# Tuning a minibinder against ribosomal protein eL22

The target is large ribosomal subunit protein eL22 from Plasmodiophoridae.

Target sequence: MAVTKRKTEKVPAGKKSAVKLSINCEVPVADGIFDMAAFETYLNERIKINGKTGVLGDNVVLSRDGKAVNVQCNIQFSKRYLKYLTQKFLKKHQLRDYIRVIADTKTSYKLKYFSIEKKEDEGK

Starting minibinder: QNEESMPPRERLRRVQDRIKRYLAERKSKLRQKAASSGKAARRLAREIRRLDRMMIENLALARRLRREIANQ

This is the structural model for those sequences.
Amino acid sequence: MAVTKRKTEKVPAGKKSAVKLSINCEVPVADGIFDMAAFETYLNERIKINGKTGVLGDNVVLSRDGKAVNVQCNIQFSKRYLKYLTQKFLKKHQLRDYIRVIADTKTSYKLKYFSIEKKEDEGK
Amino acid sequence: QNEESMPPRERLRRVQDRIKRYLAERKSKLRQKAASSGKAARRLAREIRRLDRMMIENLALARRLRREIANQ
């Protein structure tokens, strides 16, 4: 029972957890500059499963509602990987200068515009 | 001034139309700049910077209008 407890185990569990991730795209979609259907298609084509893209099968299920894209998977799929793919999509569509991908919850991101801190409504 | 007196939803729609137009124009100018050099590229860079300011202004206005509508 002699166990050193600070970092008790480092075994990388090659676990398949039922992970549900999401990206809230509400604001740029409402402004008409972000195409949810194109984004979902991009994810479907670019997510790699065992080194292969374009075939998600039952391992990753993409869905969208009017505001968010949801990724439900039973294989190893990191939140950071989702951020990476989203940033590449933004770059491809030349939105990277306006839109950031920000952590919202432990399992979600939100698309937000860069800090727009102007006092334009006061004058001029 | 006429835009200021519009209902917030109508104002927001107009702002969103401008945002879409400016973004499309910016994408076009970015392509033109990538295919150019010298003074033409510098002129396009200035035009892109102007579009960026207009984009930022209208994105901020859209944000304010959405908050106003949400508070109704």

Every structure and binding outcome here is a computer prediction, not a measurement.

## Step 1: What do Leu23Tyr, Ile56Pro and Arg64Met do?

The binder's Leu23, in helix 1, rests against target Ile33, Leu95 and Tyr98. In helix 2, Ile56 meets target Ile116, while Arg64 has no steady partner.

Prediction: The effect is neutral, so the parent sequence stays. Tyr23 trades its Tyr98 contact for a hydrogen bond to the target's His93 backbone, and Pro56 loses Ile116. Gains and losses may cancel.

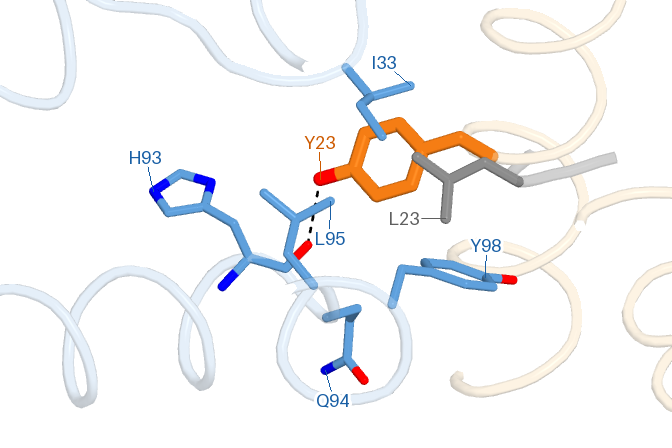
Leu23Tyr near target Ile33, His93, Leu95 and Tyr98, with the old side chain gray, the new one orange and target residues blue. Only one of the repeated predictions is pictured each time, with dashes for its possible hydrogen bonds; a bond that most other predictions lack is treated as absent in the text.

## Step 2: How do Asp17Glu, Lys20Arg and Arg63Met fare?

Of these binder residues, only Lys20 has a steady contact, with target Gly32.

Prediction: The effect is positive, giving a new parent sequence. Arg20 stays on Gly32, Glu17 makes no contact, Met63 reaches target Tyr113, and the binder's Leu30 now meets target Gln94. Methionine against an aromatic ring plausibly helps, though no mutation is isolated.

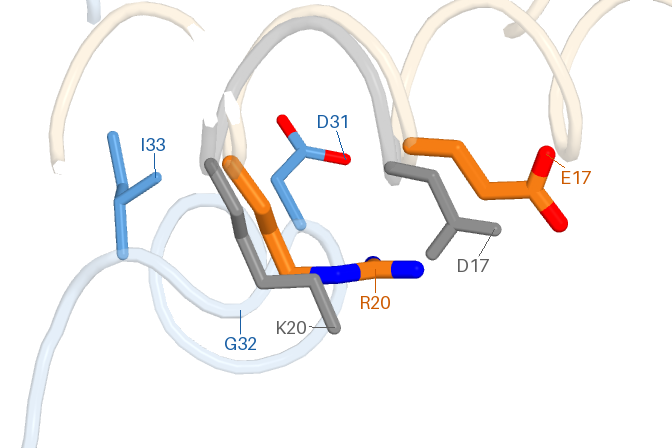
Lys20Arg and Asp17Glu with target Asp31, Gly32 and Ile33.

## Step 3: What about Arg20Phe, Leu30Gln and Asp52Glu?

Arg20 lies against target Gly32 and Leu30 against Gln94. Asp52, in helix 2, hydrogen-bonds to target Tyr98.

Prediction: A strongly negative effect rules these out. The binder has no reliable placement, so the cause cannot be traced.

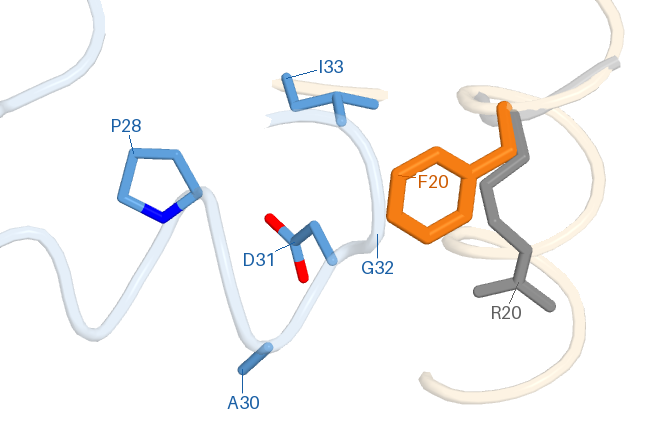
Arg20Phe, overlaid on the earlier pose, near target Asp31, Gly32 and Ile33.

## Step 4: What does Leu59Ile change?

Leu59, in helix 2, nestles against target Tyr98 and Tyr113.

Prediction: The effect is strongly negative, and leucine stays. Ile59 keeps both tyrosines and adds target Ile33, while the binder's Asp52 sits near the like-charged target Asp97. The contacts explain little, but isoleucine branches closer to the backbone and may fit less comfortably.

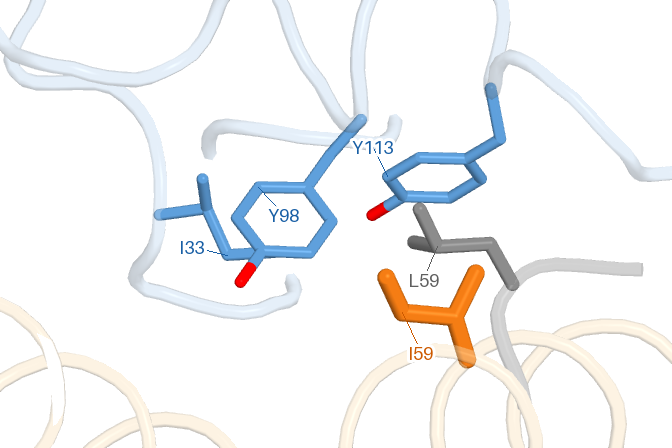
Leu59Ile with target Ile33, Tyr98 and Tyr113.

## Step 5: What follows from Met55Val?

Met55, a helical turn earlier, leans on target Tyr98.

Prediction: Methionine is retained, as the effect is large and negative. Val55 still touches Tyr98, but the binder's Leu23 shifts from target Leu95 to Tyr98. The shorter, branched valine may unsettle the packing around that ring.

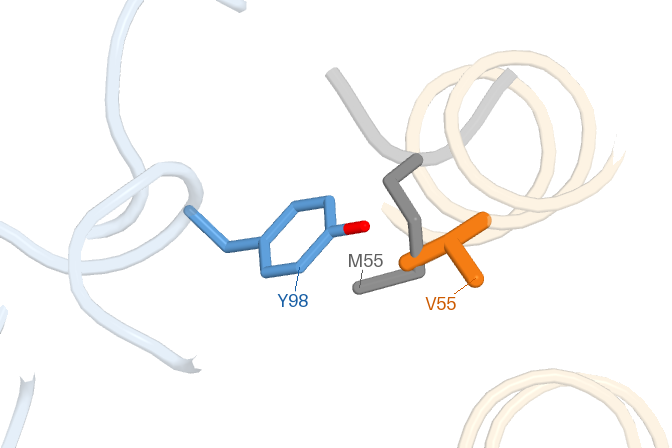
Met55Val beside target Tyr98.

## Step 6: How does Lys27Arg play out?

Lys27, in helix 1, only grazes target His93 and Gln94.

Prediction: The effect is positive, and arginine joins the parent sequence. It hydrogen-bonds to the His93 backbone and settles against Gln94. The charge is unchanged, so the gain probably comes from arginine's longer reach and broad hydrogen-bonding tip.

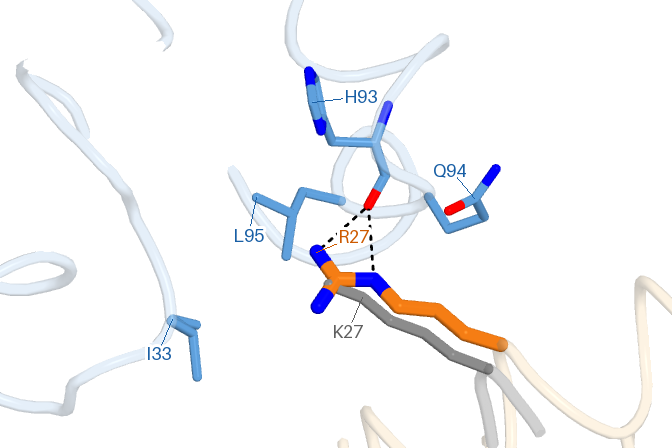
Lys27Arg with target Ile33, His93, Gln94 and Leu95.

## Step 7: What do Arg11His and Ile19Leu bring?

Both sit in helix 1. Arg11 has no steady target contact, and Ile19 just brushes target Ile33.

Prediction: With a positive effect, both are carried forward. His11 makes no contact, and Leu19 lightly touches target Asp31 and Ile33. Leucine generally suits helices better than isoleucine, but the contacts do not explain the gain.

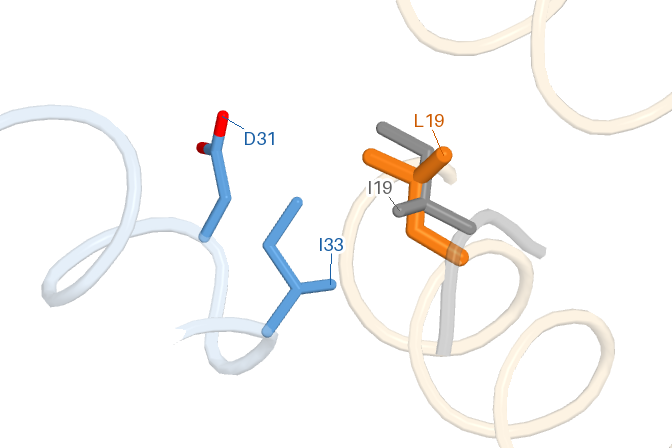
Ile19Leu near target Asp31 and Ile33.

## Step 8: What happens with Arg20Leu and Leu30Gln?

These helix 1 residues contact target Gly32 and Gln94, respectively.

Prediction: The pair has a strongly negative effect and is dropped. Leu20 hardly reaches Gly32, while Gln30 stays on Gln94. The binder's Arg26 gains a hydrogen bond to Gln94 but stops lying against target Tyr98. Leu30Gln also appears in step 3, making it a suspect, but position 20 changes both times.

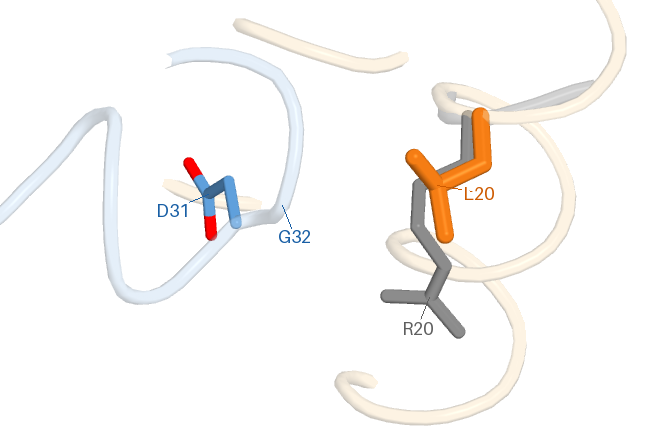
Arg20Leu near target Asp31 and Gly32.

## Step 9: Where do Leu23Lys, Leu30Arg and Leu59Glu lead?

Leu23 contacts target Ile33 and Leu95, Leu30 meets Gln94, and Leu59 touches Tyr98 and Tyr113.

Prediction: The effect is severely negative, and all three leucines remain. No dependable complex emerges, probably because charged groups are costly to bury against largely nonpolar surfaces.

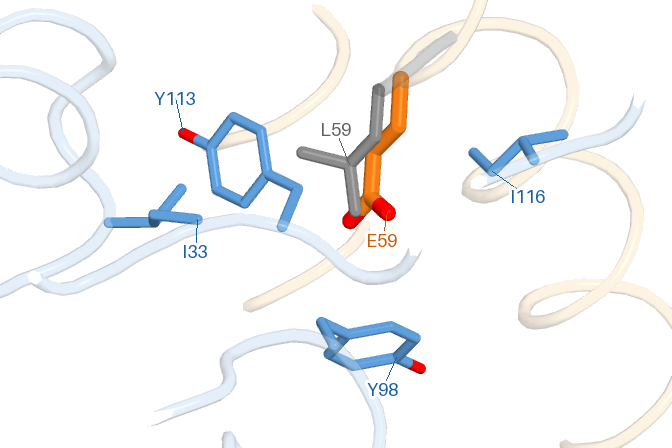
Leu59Glu, overlaid on the earlier pose, with target Ile33, Tyr98, Tyr113 and Ile116.

## Step 10: What does Leu59Arg do alone?

Leu59's partners are again target Tyr98 and Tyr113.

Prediction: This too is strongly negative and is discarded, with the binder's placement left uncertain. Arginine can stack on aromatic rings, but together with step 4, this suggests a site that wants leucine's shape as well as its nonpolar character.

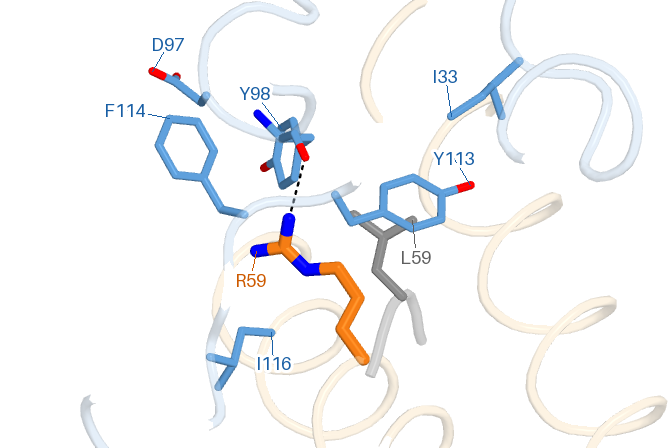
Leu59Arg near target Ile33, Asp97, Tyr98 and Tyr113.

## Step 11: How about Gln16Ser, Leu23Met and Met55Phe?

Gln16, in helix 1, hydrogen-bonds to target Asp31 and the Ala30 backbone. Leu23 contacts target Ile33 and Leu95, and Met55 contacts Tyr98.

Prediction: The parent sequence stands, since the effect is strongly negative. No trustworthy arrangement results. Serine may be too short for glutamine's hydrogen bonds, though either other mutation could be responsible.

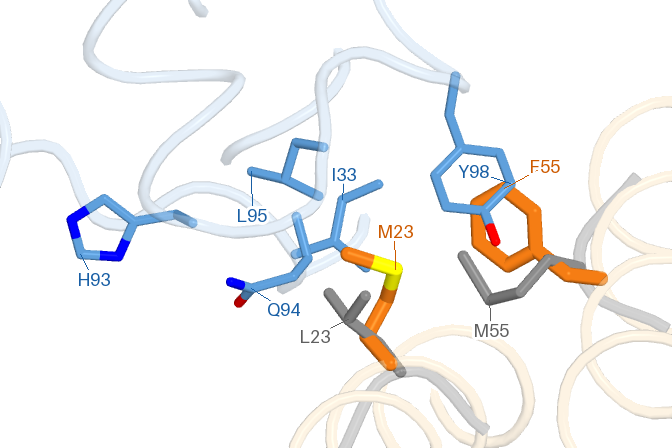
Leu23Met and Met55Phe, overlaid on the earlier pose, near target Ile33, Leu95 and Tyr98.

## Step 12: What comes of Leu19Gln and Arg66Tyr?

Leu19 skims target Asp31 and Ile33. Arg66, in helix 2, rests on target Val27 and forms a salt bridge with Asp31.

Prediction: A large negative effect excludes the pair, and the docking is unreliable. Tyrosine cannot supply the salt bridge, a plausible cause, but the polar Gln19 may contribute.

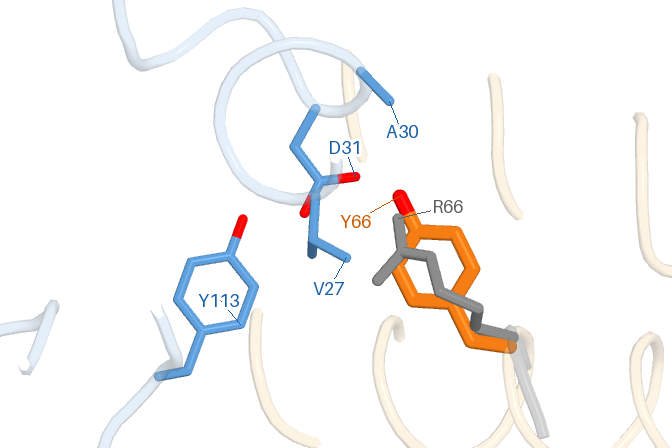
Arg66Tyr, overlaid on the earlier pose, with target Val27, Ala30, Asp31 and Tyr113.

## Step 13: What do Leu19Met, Arg20Lys and Arg27Ser do together?

Leu19 lightly contacts target Asp31 and Ile33, Arg20 covers Gly32, and Arg27 holds Gln94 and the His93 backbone.

Prediction: The effect is heavily negative, so none is kept. Met19 meets Asp31 and Lys20 stays on Gly32, but Ser27 loses the His93 hydrogen bond and scarcely reaches Gln94. Step 6 makes that loss a likely contributor.

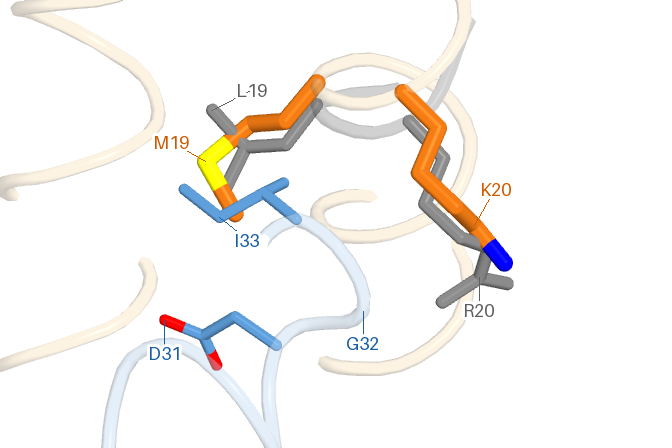
Arg20Lys and Leu19Met near target Asp31, Gly32 and Ile33.

## Step 14: How do Leu23Asp and Met55Tyr behave?

Leu23 sits against target Ile33 and Leu95, and Met55 against Tyr98.

Prediction: The effect is negative, and the parent sequence is unchanged. The binder docks differently, with Tyr55 against Tyr98 and Asp23 hydrogen-bonded to that tyrosine, near the like-charged target Asp97. Aspartate probably suits the original nonpolar patch poorly.

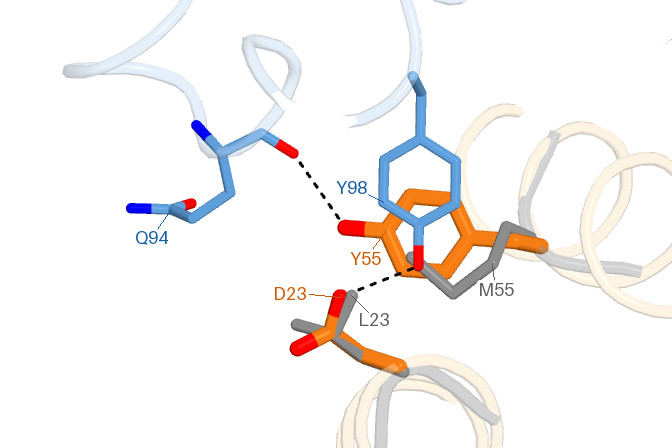
Leu23Asp and Met55Tyr near target Gln94 and Tyr98, with the old binder overlaid on the new pose.

## Step 15: What results from Arg20Gln, Arg27Tyr and Arg66Gln?

Arg20 contacts target Gly32, Arg27 engages His93 and Gln94, and Arg66 meets Val27 and Asp31.

Prediction: All three arginines stay, because the effect is strongly negative. In an altered pose, Gln20 grazes target Asp97 and Tyr98, Gln66 grazes His93 and Gln94, and Tyr27 has no steady partner. Losing several anchors together likely lets the binder shift.

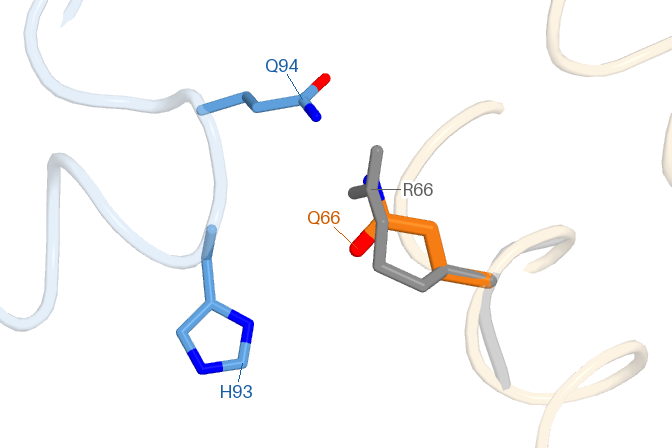
Arg66Gln near target His93 and Gln94, with the old binder overlaid on the new pose.

## Step 16: What does Ala60Asn do?

Ala60, in helix 2, touches target Ile116.

Prediction: The effect is neutral, and alanine stays. Asn60 only brushes Ile116, suggesting that this contact matters little.

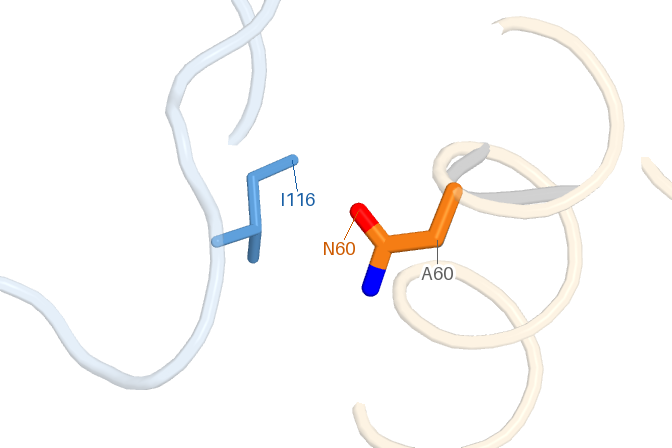
Ala60Asn beside target Ile116.

## What does this target want?

The best design carries Arg11His, Asp17Glu, Ile19Leu, Lys20Arg, Lys27Arg and Arg63Met. It is predicted to bind far better than the starting design, with a confidently modelled interface.

Final sequence: QNEESMPPREHLRRVQERLRRYLAERRSKLRQKAASSGKAARRLAREIRRLDRMMIENLALAMRLRREIANQ

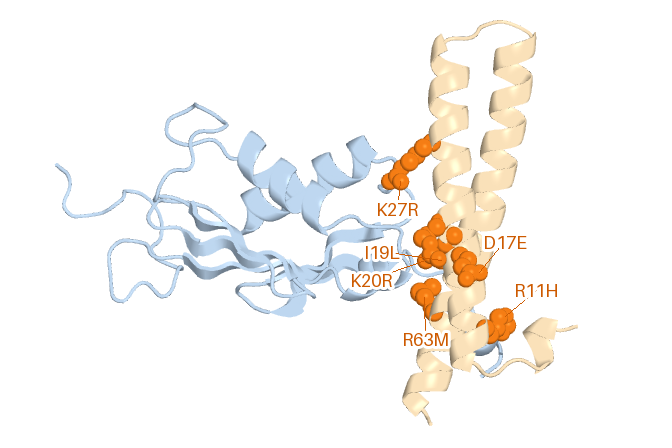
The whole final complex, with the target pale blue, the binder pale orange and side chains that differ from the start as orange spheres.

The predictions favor a nonpolar center: the binder's Leu23 against target Ile33 and Leu95, and its Met55, Leu59 and Met63 against target Tyr98 and Tyr113. Shape appears to matter, since even valine at 55 or isoleucine at 59 is strongly unfavorable.

Around that center, they favor long polar side chains. The clearest case is Arg27, reaching the target's His93 backbone. The binder's Gln16 and Arg66 engage target Asp31, Arg26 pairs with target Asp97, and Arg20 covers target Gly32, though none of these is tested alone. The same caveat applies to Leu30 against target Gln94 and Asp52 bonded to target Tyr98.

Binder positions 56 and 60, by target Ile116, appear more forgiving. The predictions argue against putting charges at 23 or 59, early-branching side chains at 55 or 59, or giving up the interface arginines.